# Shaping a nanobody to the small subunit of acetolactate synthase

Our target is the small subunit of acetolactate synthase from an Acidobacteriota bacterium, the regulatory part of an enzyme in branched-chain amino acid synthesis. The site is a mostly helical surface that mixes hydrophobic and charged side chains.

The target sequence we use is: MRHTLSIVVENRVGELSRIVGLFSARGFNIESLTVAEGLDRDISRVTLVTTGDDRTIEQITRQLDKQIRVLNVEDMTALKHIEREMLLIKVRAPAGPARQEVLSLVSVFRAKVVDICDSGLIIETTGNWDKVNALLELLKPLGVVEIVRTGVVAMARLSERGFDEEVCEEEIAV

The binder is a nanobody of 113 residues, and it starts as: DVQLQASGGGSVQAGGSLRLSCVASQNVFSGYAAGWYRQVPGSQRERVALITNDGTTYAGSVEGRFTISRDNAKNSIYLQMNNLKPEDSAVYYCRAFKGRFYWGQGTQVTVSS

Predicted complex (target, then binder):
């Protein structure tokens, strides 16, 4: 099963390697890893996406939560959450019907053309896993030649984690 | 585990109308892309309509004649087909773009001259 983990960690040398090592030692493949400082520059958030046995991932999560420099571990898979990833997609689509179909898909996914030439174009898209992979699937028969992706960031919805440990009632999903 | 049930096909004379329906066993349409495809024997499946949260798009051969829509309360998408032509004869499939992406089992549309 696919798991999206959010790990809040103090910025110390070796902490990222330790986190990655717990997954690698058990043979889990890391599909996505993002790391960036949060509001406090001494604290980082790691968003890690992996696929594996649910019991083993639960055990790794408990091990991470016991690390002295790890301040919080959440399995976002069990929560209502927002996730986003940005992709750049290179498509071989010369002028004509193929290019028109690409531009139509760009429009209905609210993506952006960020570069274009006689032979093709580069598309930027941002969204959750389902949106970005749907667009990519629809573009593949039109000549996708390269993708570059940022990796996933995730945040619990306000209905799960509100303000000052209060939750907000869910009104509209976006 | 997700089942898509397409229905509403049949035989009609040229110029007629049909409305296809696709009902999902769980929510795979609300908030996601969904589409209708068609296939004649010996050819690849052709996308005829797509709906997203941000709009709809159609194959050029059906634009102005076909309309895709959805009803989130019924976990369903529809294809309204007007002014049908013999070249619209095909097996029509619905597709959901959530998770592993799902296909319906198809419904036959036959348009006679």

Numbering runs sequentially along each chain, without an antibody scheme. Every structure and outcome here is computed from a predicted interface, and none is measured.

On the target, one stretch supplies Glu101, Ser104, Leu105, Val108, Phe109 and the loop residue Arg110. Another runs from Trp129 to Leu138. We build each candidate on the best design so far, called the reference, and compare the two.

## CDR2 and CDR3 across the helices

We begin with G55T/F101M. The binder's Gly55, in CDR2, grazes target Val108, while its Phe101, in CDR3, rests against target Asn133, Ala134 and Glu137. When this pair is introduced into the reference, predicted binding declines sharply. No reliable bound arrangement emerges, so we have no new contacts to read. Losing either the aromatic ring or glycine's backbone freedom could be responsible.

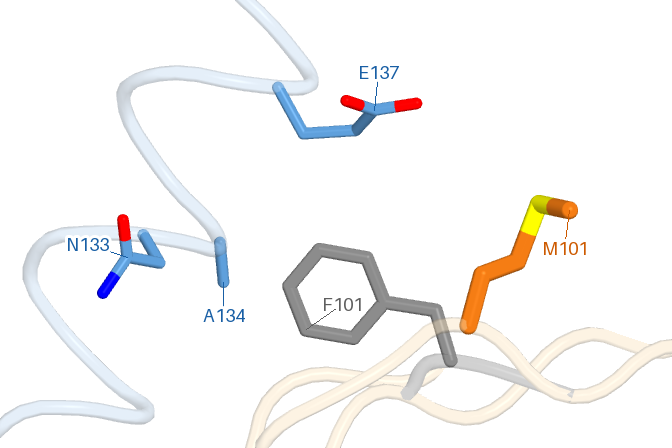
F101M is overlaid on the reference pose near target Asn133, Ala134 and Glu137, with the old side chain gray, the new one orange and target residues blue. Here and below, any dashes link polar atoms that lie close in one sampled model; only those that persist from model to model count as bonds in the text.

Now take G55I/G99W. The binder's Gly55 skims target Val108, and its Gly99, in CDR3, makes a backbone hydrogen bond to target Asp130. Per the model, these substitutions probably lower affinity a great deal. The binder cannot be placed with confidence. Glycine permits turns that other residues strain to make, so either loop may be distorted.

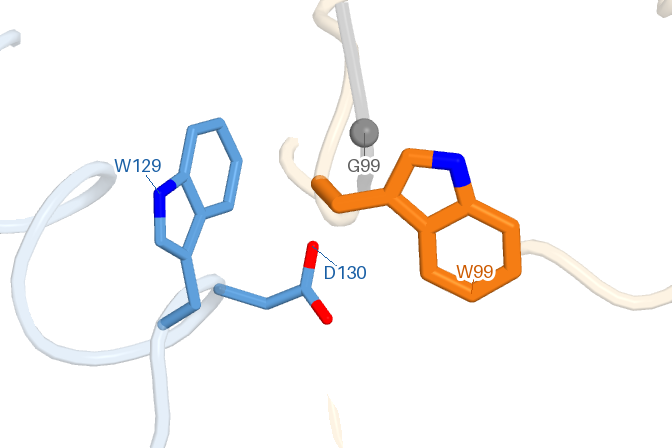
G99W is overlaid on the reference pose beside target Trp129 and Asp130.

T57D changes a CDR2 threonine that hydrogen-bonds to target Ser104 and leans on Val108. Modelled binding after this substitution is worse than that of the reference. Aspartate keeps the hydrogen bond but loses the packing, which suggests that threonine's methyl group suits this spot better than a charge does.

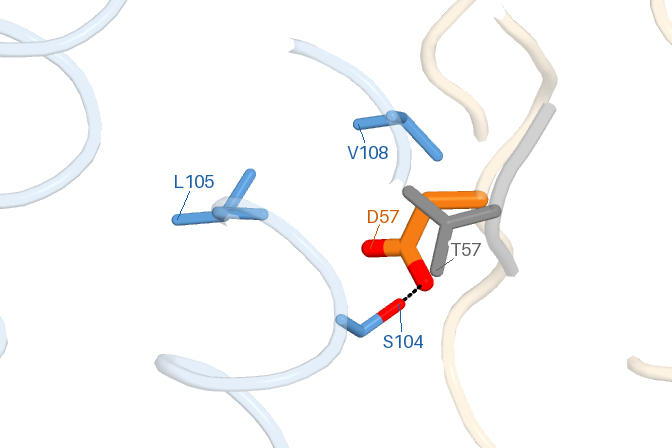
T57D is shown with target Ser104, Leu105 and Val108.

Consider T52L/F101N. The binder's Thr52, in CDR2, hydrogen-bonds to the backbone of target Val108 and sits against Val108 and Phe109; its Phe101 covers target Asn133, Ala134 and Glu137. In this binder, the pair is predicted to reduce binding severely. We get no trustworthy complex. Leucine lacks threonine's hydroxyl and asparagine lacks a broad nonpolar face, so either could be the cause.

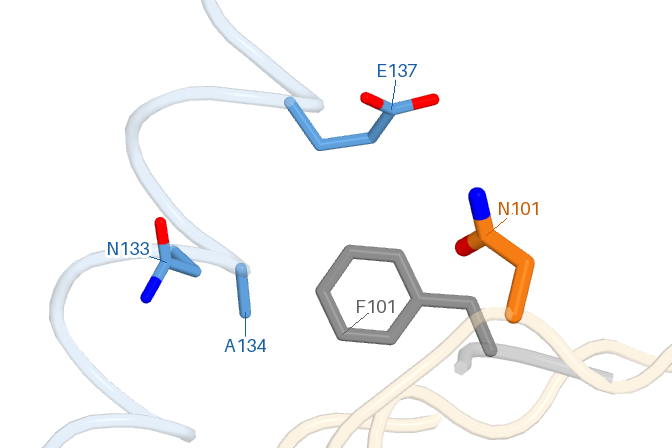
F101N is overlaid on the reference pose near target Asn133, Ala134 and Glu137.

Next comes T57V/F97W. The binder's Thr57 meets target Ser104 and Val108, and its Phe97, in CDR3, lies on target Ala134, Glu137 and Leu138. In comparison to the reference, this candidate shows a gain in predicted affinity, and we carry both substitutions forward.

Val57 gives up the hydrogen bond but packs against target Ser104 and Val108. Trp97 spreads over target Trp129, Asn133, Ala134 and Glu137 and hydrogen-bonds to Asp130, including its backbone. The binder's Tyr32 also picks up target Phe109 and Lys131. The larger ring, with its NH donor, plausibly suits this partly polar patch, while valine preserves the packing that aspartate loses. We cannot divide the credit between them.

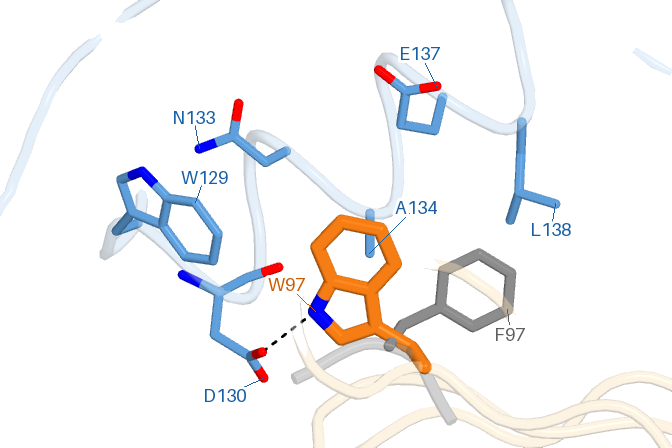
F97W is shown among target Trp129, Asp130, Asn133, Ala134, Glu137 and Leu138.

## The loops around Phe109 and Asp130

In A33Y/T56F, both original residues make only glancing contact: the binder's Ala33, in CDR1, with target Phe109, and its Thr56, in CDR2, with target Val108. When these substitutions enter the reference, computed binding declines. Tyr33 reaches target Phe109 and Leu138, Phe56 still hardly meets Val108, and the binder's framework Arg47 gains a hydrogen bond to target Ser104. The added contacts do not explain the loss; perhaps one ring is too bulky.

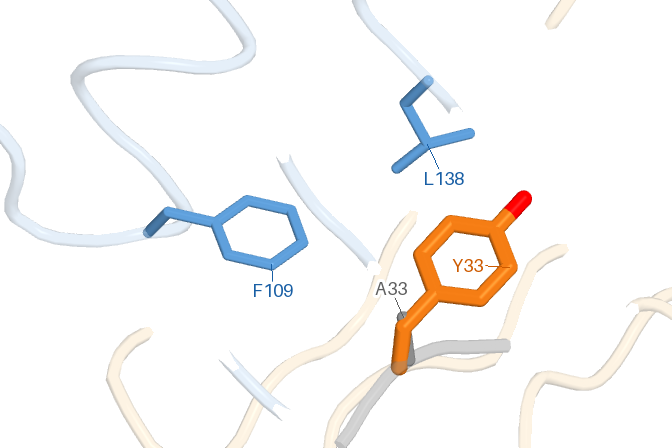
A33Y is shown with target Phe109 and Leu138.

G31S/W97F changes a CDR1 glycine that brushes target Asp130, along with the tryptophan that spans the patch from target Trp129 to Glu137. Per the model, the pair probably lowers affinity. Ser31 now rests on Asp130, but Phe97 holds only target Ala134 and Leu138, with no hydrogen bonds. That supports a role for tryptophan's reach and donor group, although the serine may contribute to the loss.

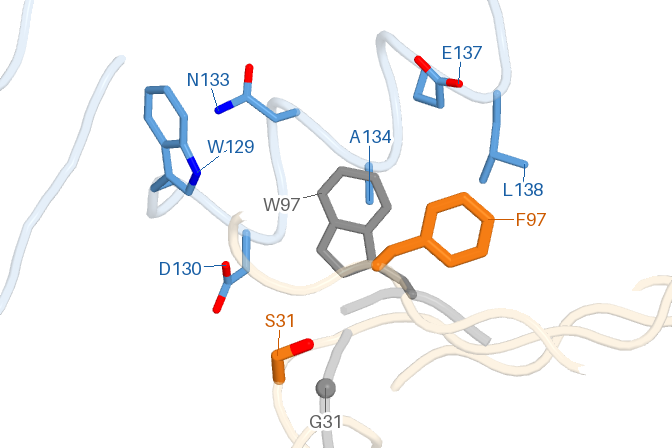
G31S/W97F is shown with target Trp129, Asp130, Asn133, Ala134, Glu137 and Leu138.

With G55I/W97N, we replace the glycine at the edge of target Val108 and the tryptophan bonded to target Asp130. Expected binding is far worse than that of the reference, and the binder finds no dependable position. Asparagine can donate hydrogen bonds but probably cannot replace the ring's surface. Isoleucine may also strain CDR2, which would fit the earlier Gly55 candidates.

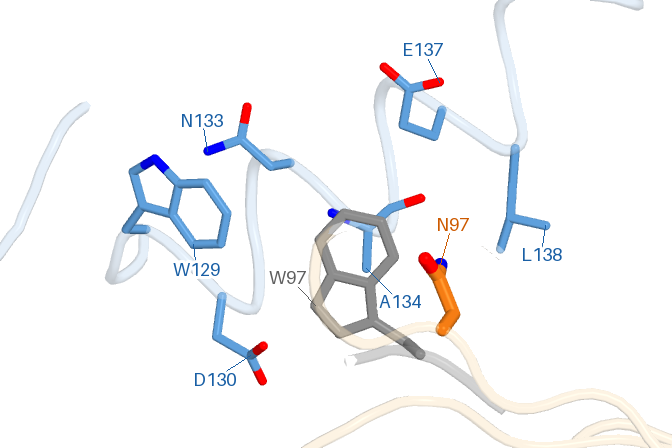
W97N is overlaid on the reference pose among target Trp129, Asp130, Asn133, Ala134, Glu137 and Leu138.

Now G31V/V57P. The binder's Gly31 lies just within reach of target Asp130, and its Val57 sits on target Ser104 and Val108. In this binder, the pair greatly reduces predicted binding.

Val31 remains marginal, and Pro57 keeps only Val108. New contacts appear from the binder's Tyr32, Arg47 and Asp54, but its Thr52 loses both its hydrogen bond and its packing with target Val108. Proline restricts the backbone and may pull CDR2 out of place, though we cannot exclude an effect of Val31.

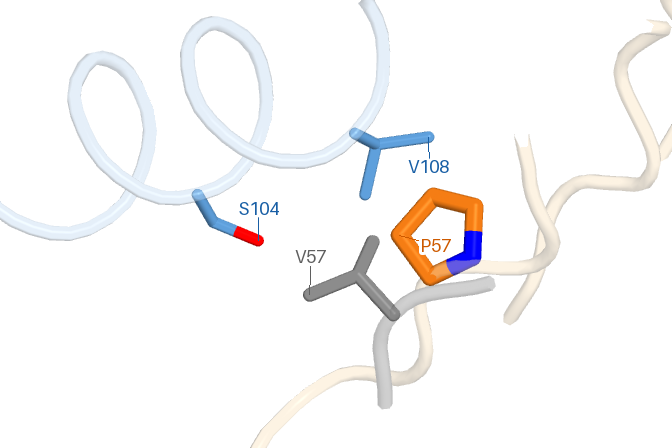
V57P is shown with target Ser104 and Val108.

D54L replaces a CDR2 aspartate that, in this reference, lies against target Phe109 and Arg110 and forms salt bridges with Arg110 and Lys131. Compared with the reference, the candidate shows a large loss of predicted affinity. No credible docking results. Because this substitution stands alone, we can assign the loss to it, and the likely reason is that two positive target residues lose their negative partner.

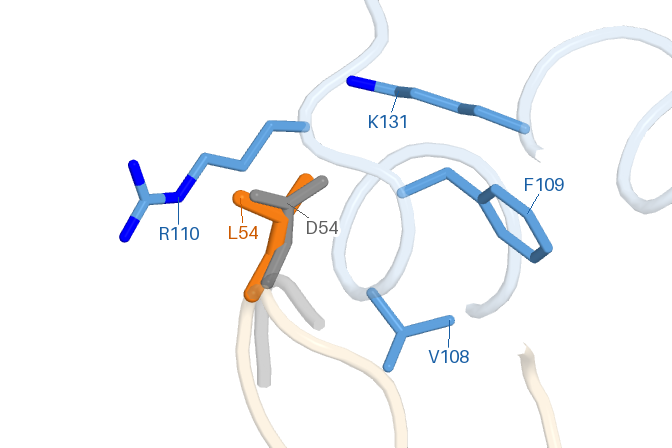
D54L is overlaid on the reference pose near target Val108, Phe109, Arg110 and Lys131.

A33V changes the CDR1 alanine that only just reaches target Phe109. When it is introduced into the reference, modelled binding improves, and this candidate becomes our reference. Val33 nestles against target Phe109 and Leu138. Tyrosine reaches the same residues in a candidate that fares worse, so a compact hydrophobic group may fit more comfortably, although T56F clouds that comparison.

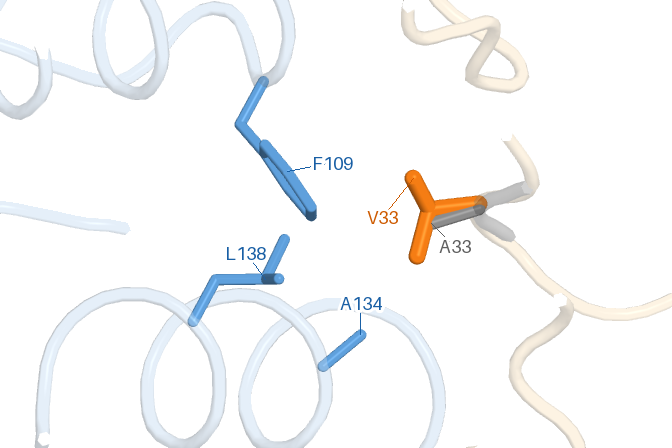
A33V is shown with target Phe109, Ala134 and Leu138.

## The charged edge and its neighbors

Let us turn to G31N/N53D. The binder's Gly31 grazes target Asp130, and its Asn53, in CDR2, has no consistent target partner. Per the model, the pair probably boosts affinity, so both substitutions join the reference.

Neither new residue engages the target any more closely. Elsewhere, the binder's Trp97 gains packing with target Asp130 and its Phe101 with Ala134, while its Tyr32 lets go of Asp130 and its Val33 of Leu138. These exchanges offer no clear explanation. Extra negative charge in the loop facing target Arg110 and Lys131 might help, as might a shift in loop shape.

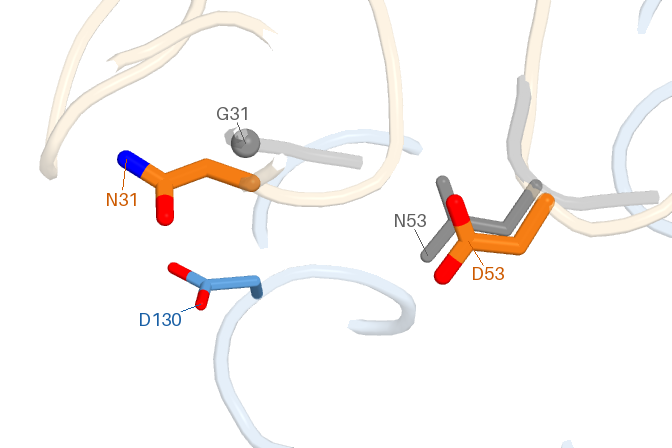
G31N/N53D is shown with target Asp130.

In Y32R/D54Y, the original CDR1 tyrosine hydrogen-bonds to the backbone of target Phe109 and lies against Phe109 and Lys131. The original aspartate pairs with target Arg110 and Lys131. Predicted binding after these substitutions is far worse than that of the reference.

Arg32 finds no stable partner. Tyr54 contacts target Val108, Phe109, Arg110 and Lys131, and the binder's Val33 and Arg47 add packing, but the salt bridges from position 54 are gone. Extra contact apparently cannot make up for what the two original residues supply.

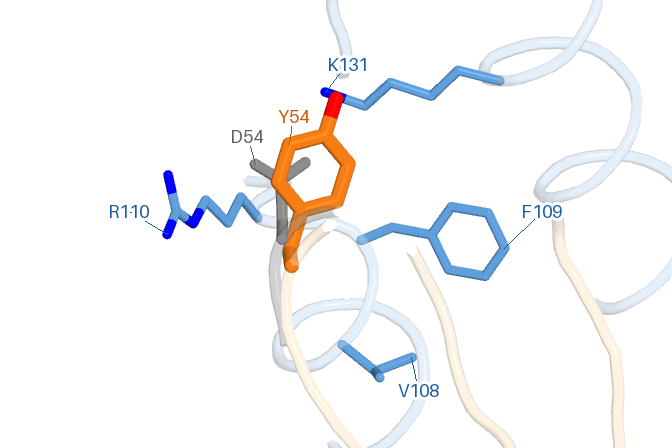
D54Y is shown with target Val108, Phe109, Arg110 and Lys131.

D54Y/F101S changes that same salt-bridging aspartate, together with the phenylalanine now resting on target Ala134, Glu137 and Leu138. In this binder, the pair reduces computed binding steeply.

Tyr54 touches target Val108 and Arg110 without pairing charges, and Ser101 scarcely reaches Glu137. The binder's Trp97 trades contacts with target Trp129 and Asp130 for ones with Glu137 and Leu138, while its Arg95 gains a salt bridge to Glu137. Lost charge and lost hydrophobic cover may both matter.

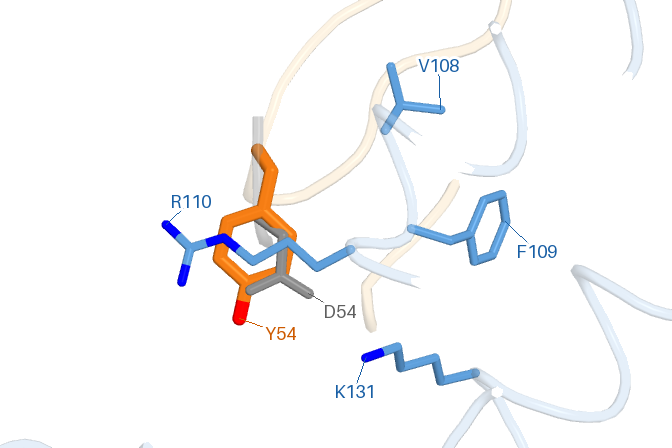
D54Y is drawn beside target Val108, Phe109, Arg110 and Lys131.

## Around Leu138

Now consider Y32F/R95Y. The binder's Tyr32 packs against target Phe109 and Lys131 and bonds to the Phe109 backbone; its Arg95, in CDR3, only skims target Leu138. Against the reference, this candidate shows a large loss of expected affinity.

Phe32 keeps the packing without the hydrogen bond, and Tyr95 is as peripheral as the arginine. The missing hydroxyl is one plausible cause, but changing Arg95 may disturb charge balance or loop support in ways the contacts do not reveal.

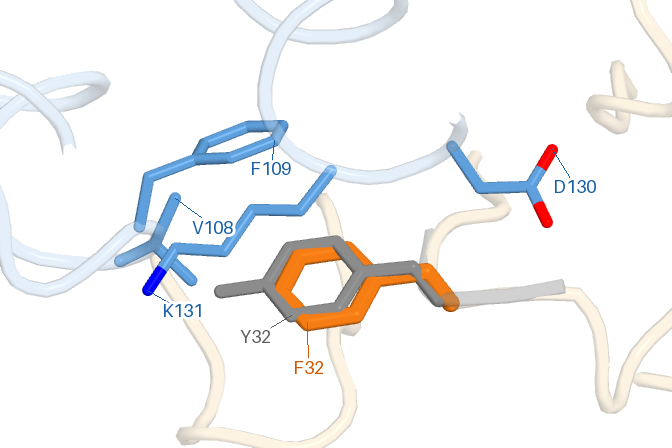
Y32F is shown with target Val108, Phe109, Asp130 and Lys131.

L50D changes a CDR2 leucine in light contact with target Leu105, Val108 and Leu138. When it is introduced into the reference, predicted binding declines. Asp50 retains only a faint touch on Val108, though the binder's Tyr32 regains target Asp130. A carboxylate among nonpolar side chains probably gives up water without finding a partner.

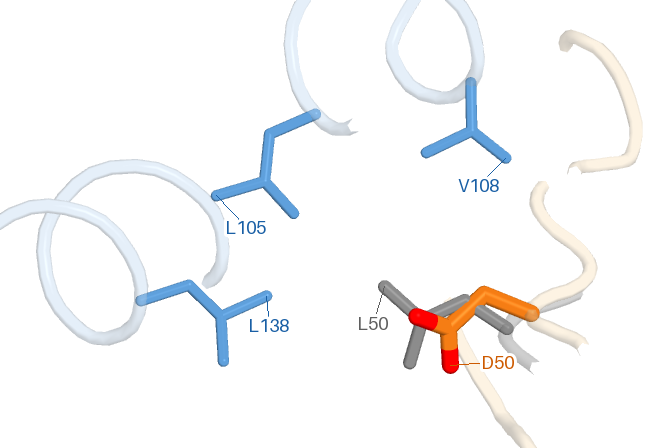
L50D is shown with target Leu105, Val108 and Leu138.

## The whole interface

Our best design carries G31N/A33V/N53D/T57V/F97W. Its predicted binding is far better than that of the starting nanobody, and its interface is modelled with confidence.

Its sequence is: DVQLQASGGGSVQAGGSLRLSCVASQNVFSNYVAGWYRQVPGSQRERVALITDDGTVYAGSVEGRFTISRDNAKNSIYLQMNNLKPEDSAVYYCRAWKGRFYWGQGTQVTVSS

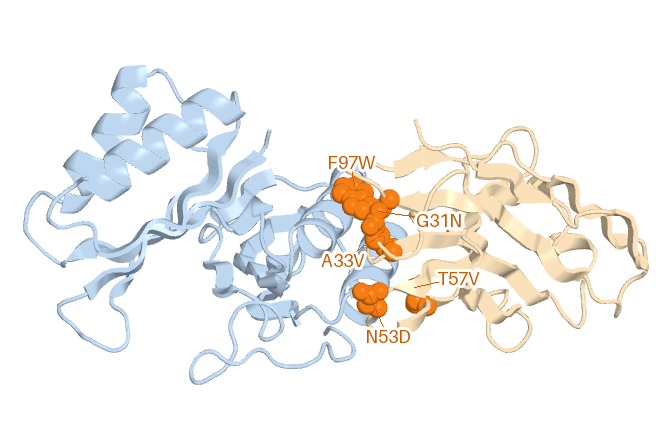
The whole final complex is shown with the target pale blue, the binder pale orange and side chains that differ from the start as orange spheres.

So what does this target want? In the binder's CDR3, the predictions favor aromatic cover: Trp97, which also hydrogen-bonds to target Asp130, and Phe101 over target Ala134, Glu137 and Leu138. Around target Val108 and Phe109, they favor compact hydrophobic residues at binder positions 33 and 57, with Tyr32 and Thr52 bonding to the target backbone. They also favor matched charges, above all binder Asp54 against target Arg110 and Lys131. Binder Arg47 pairs with target Glu101, though no candidate tests it, and binder Asn31 and Asp53 are favored together for uncertain reasons.

The clearest things to avoid, each seen in a single substitution, are a hydrophobic replacement for Asp54 and a negative charge at binder position 50 or 57. More tentatively, because those changes come in pairs, the predictions disfavor replacing Gly55 or Gly99, placing proline at 57 or a large ring at 33, and removing the rings at 97 and 101.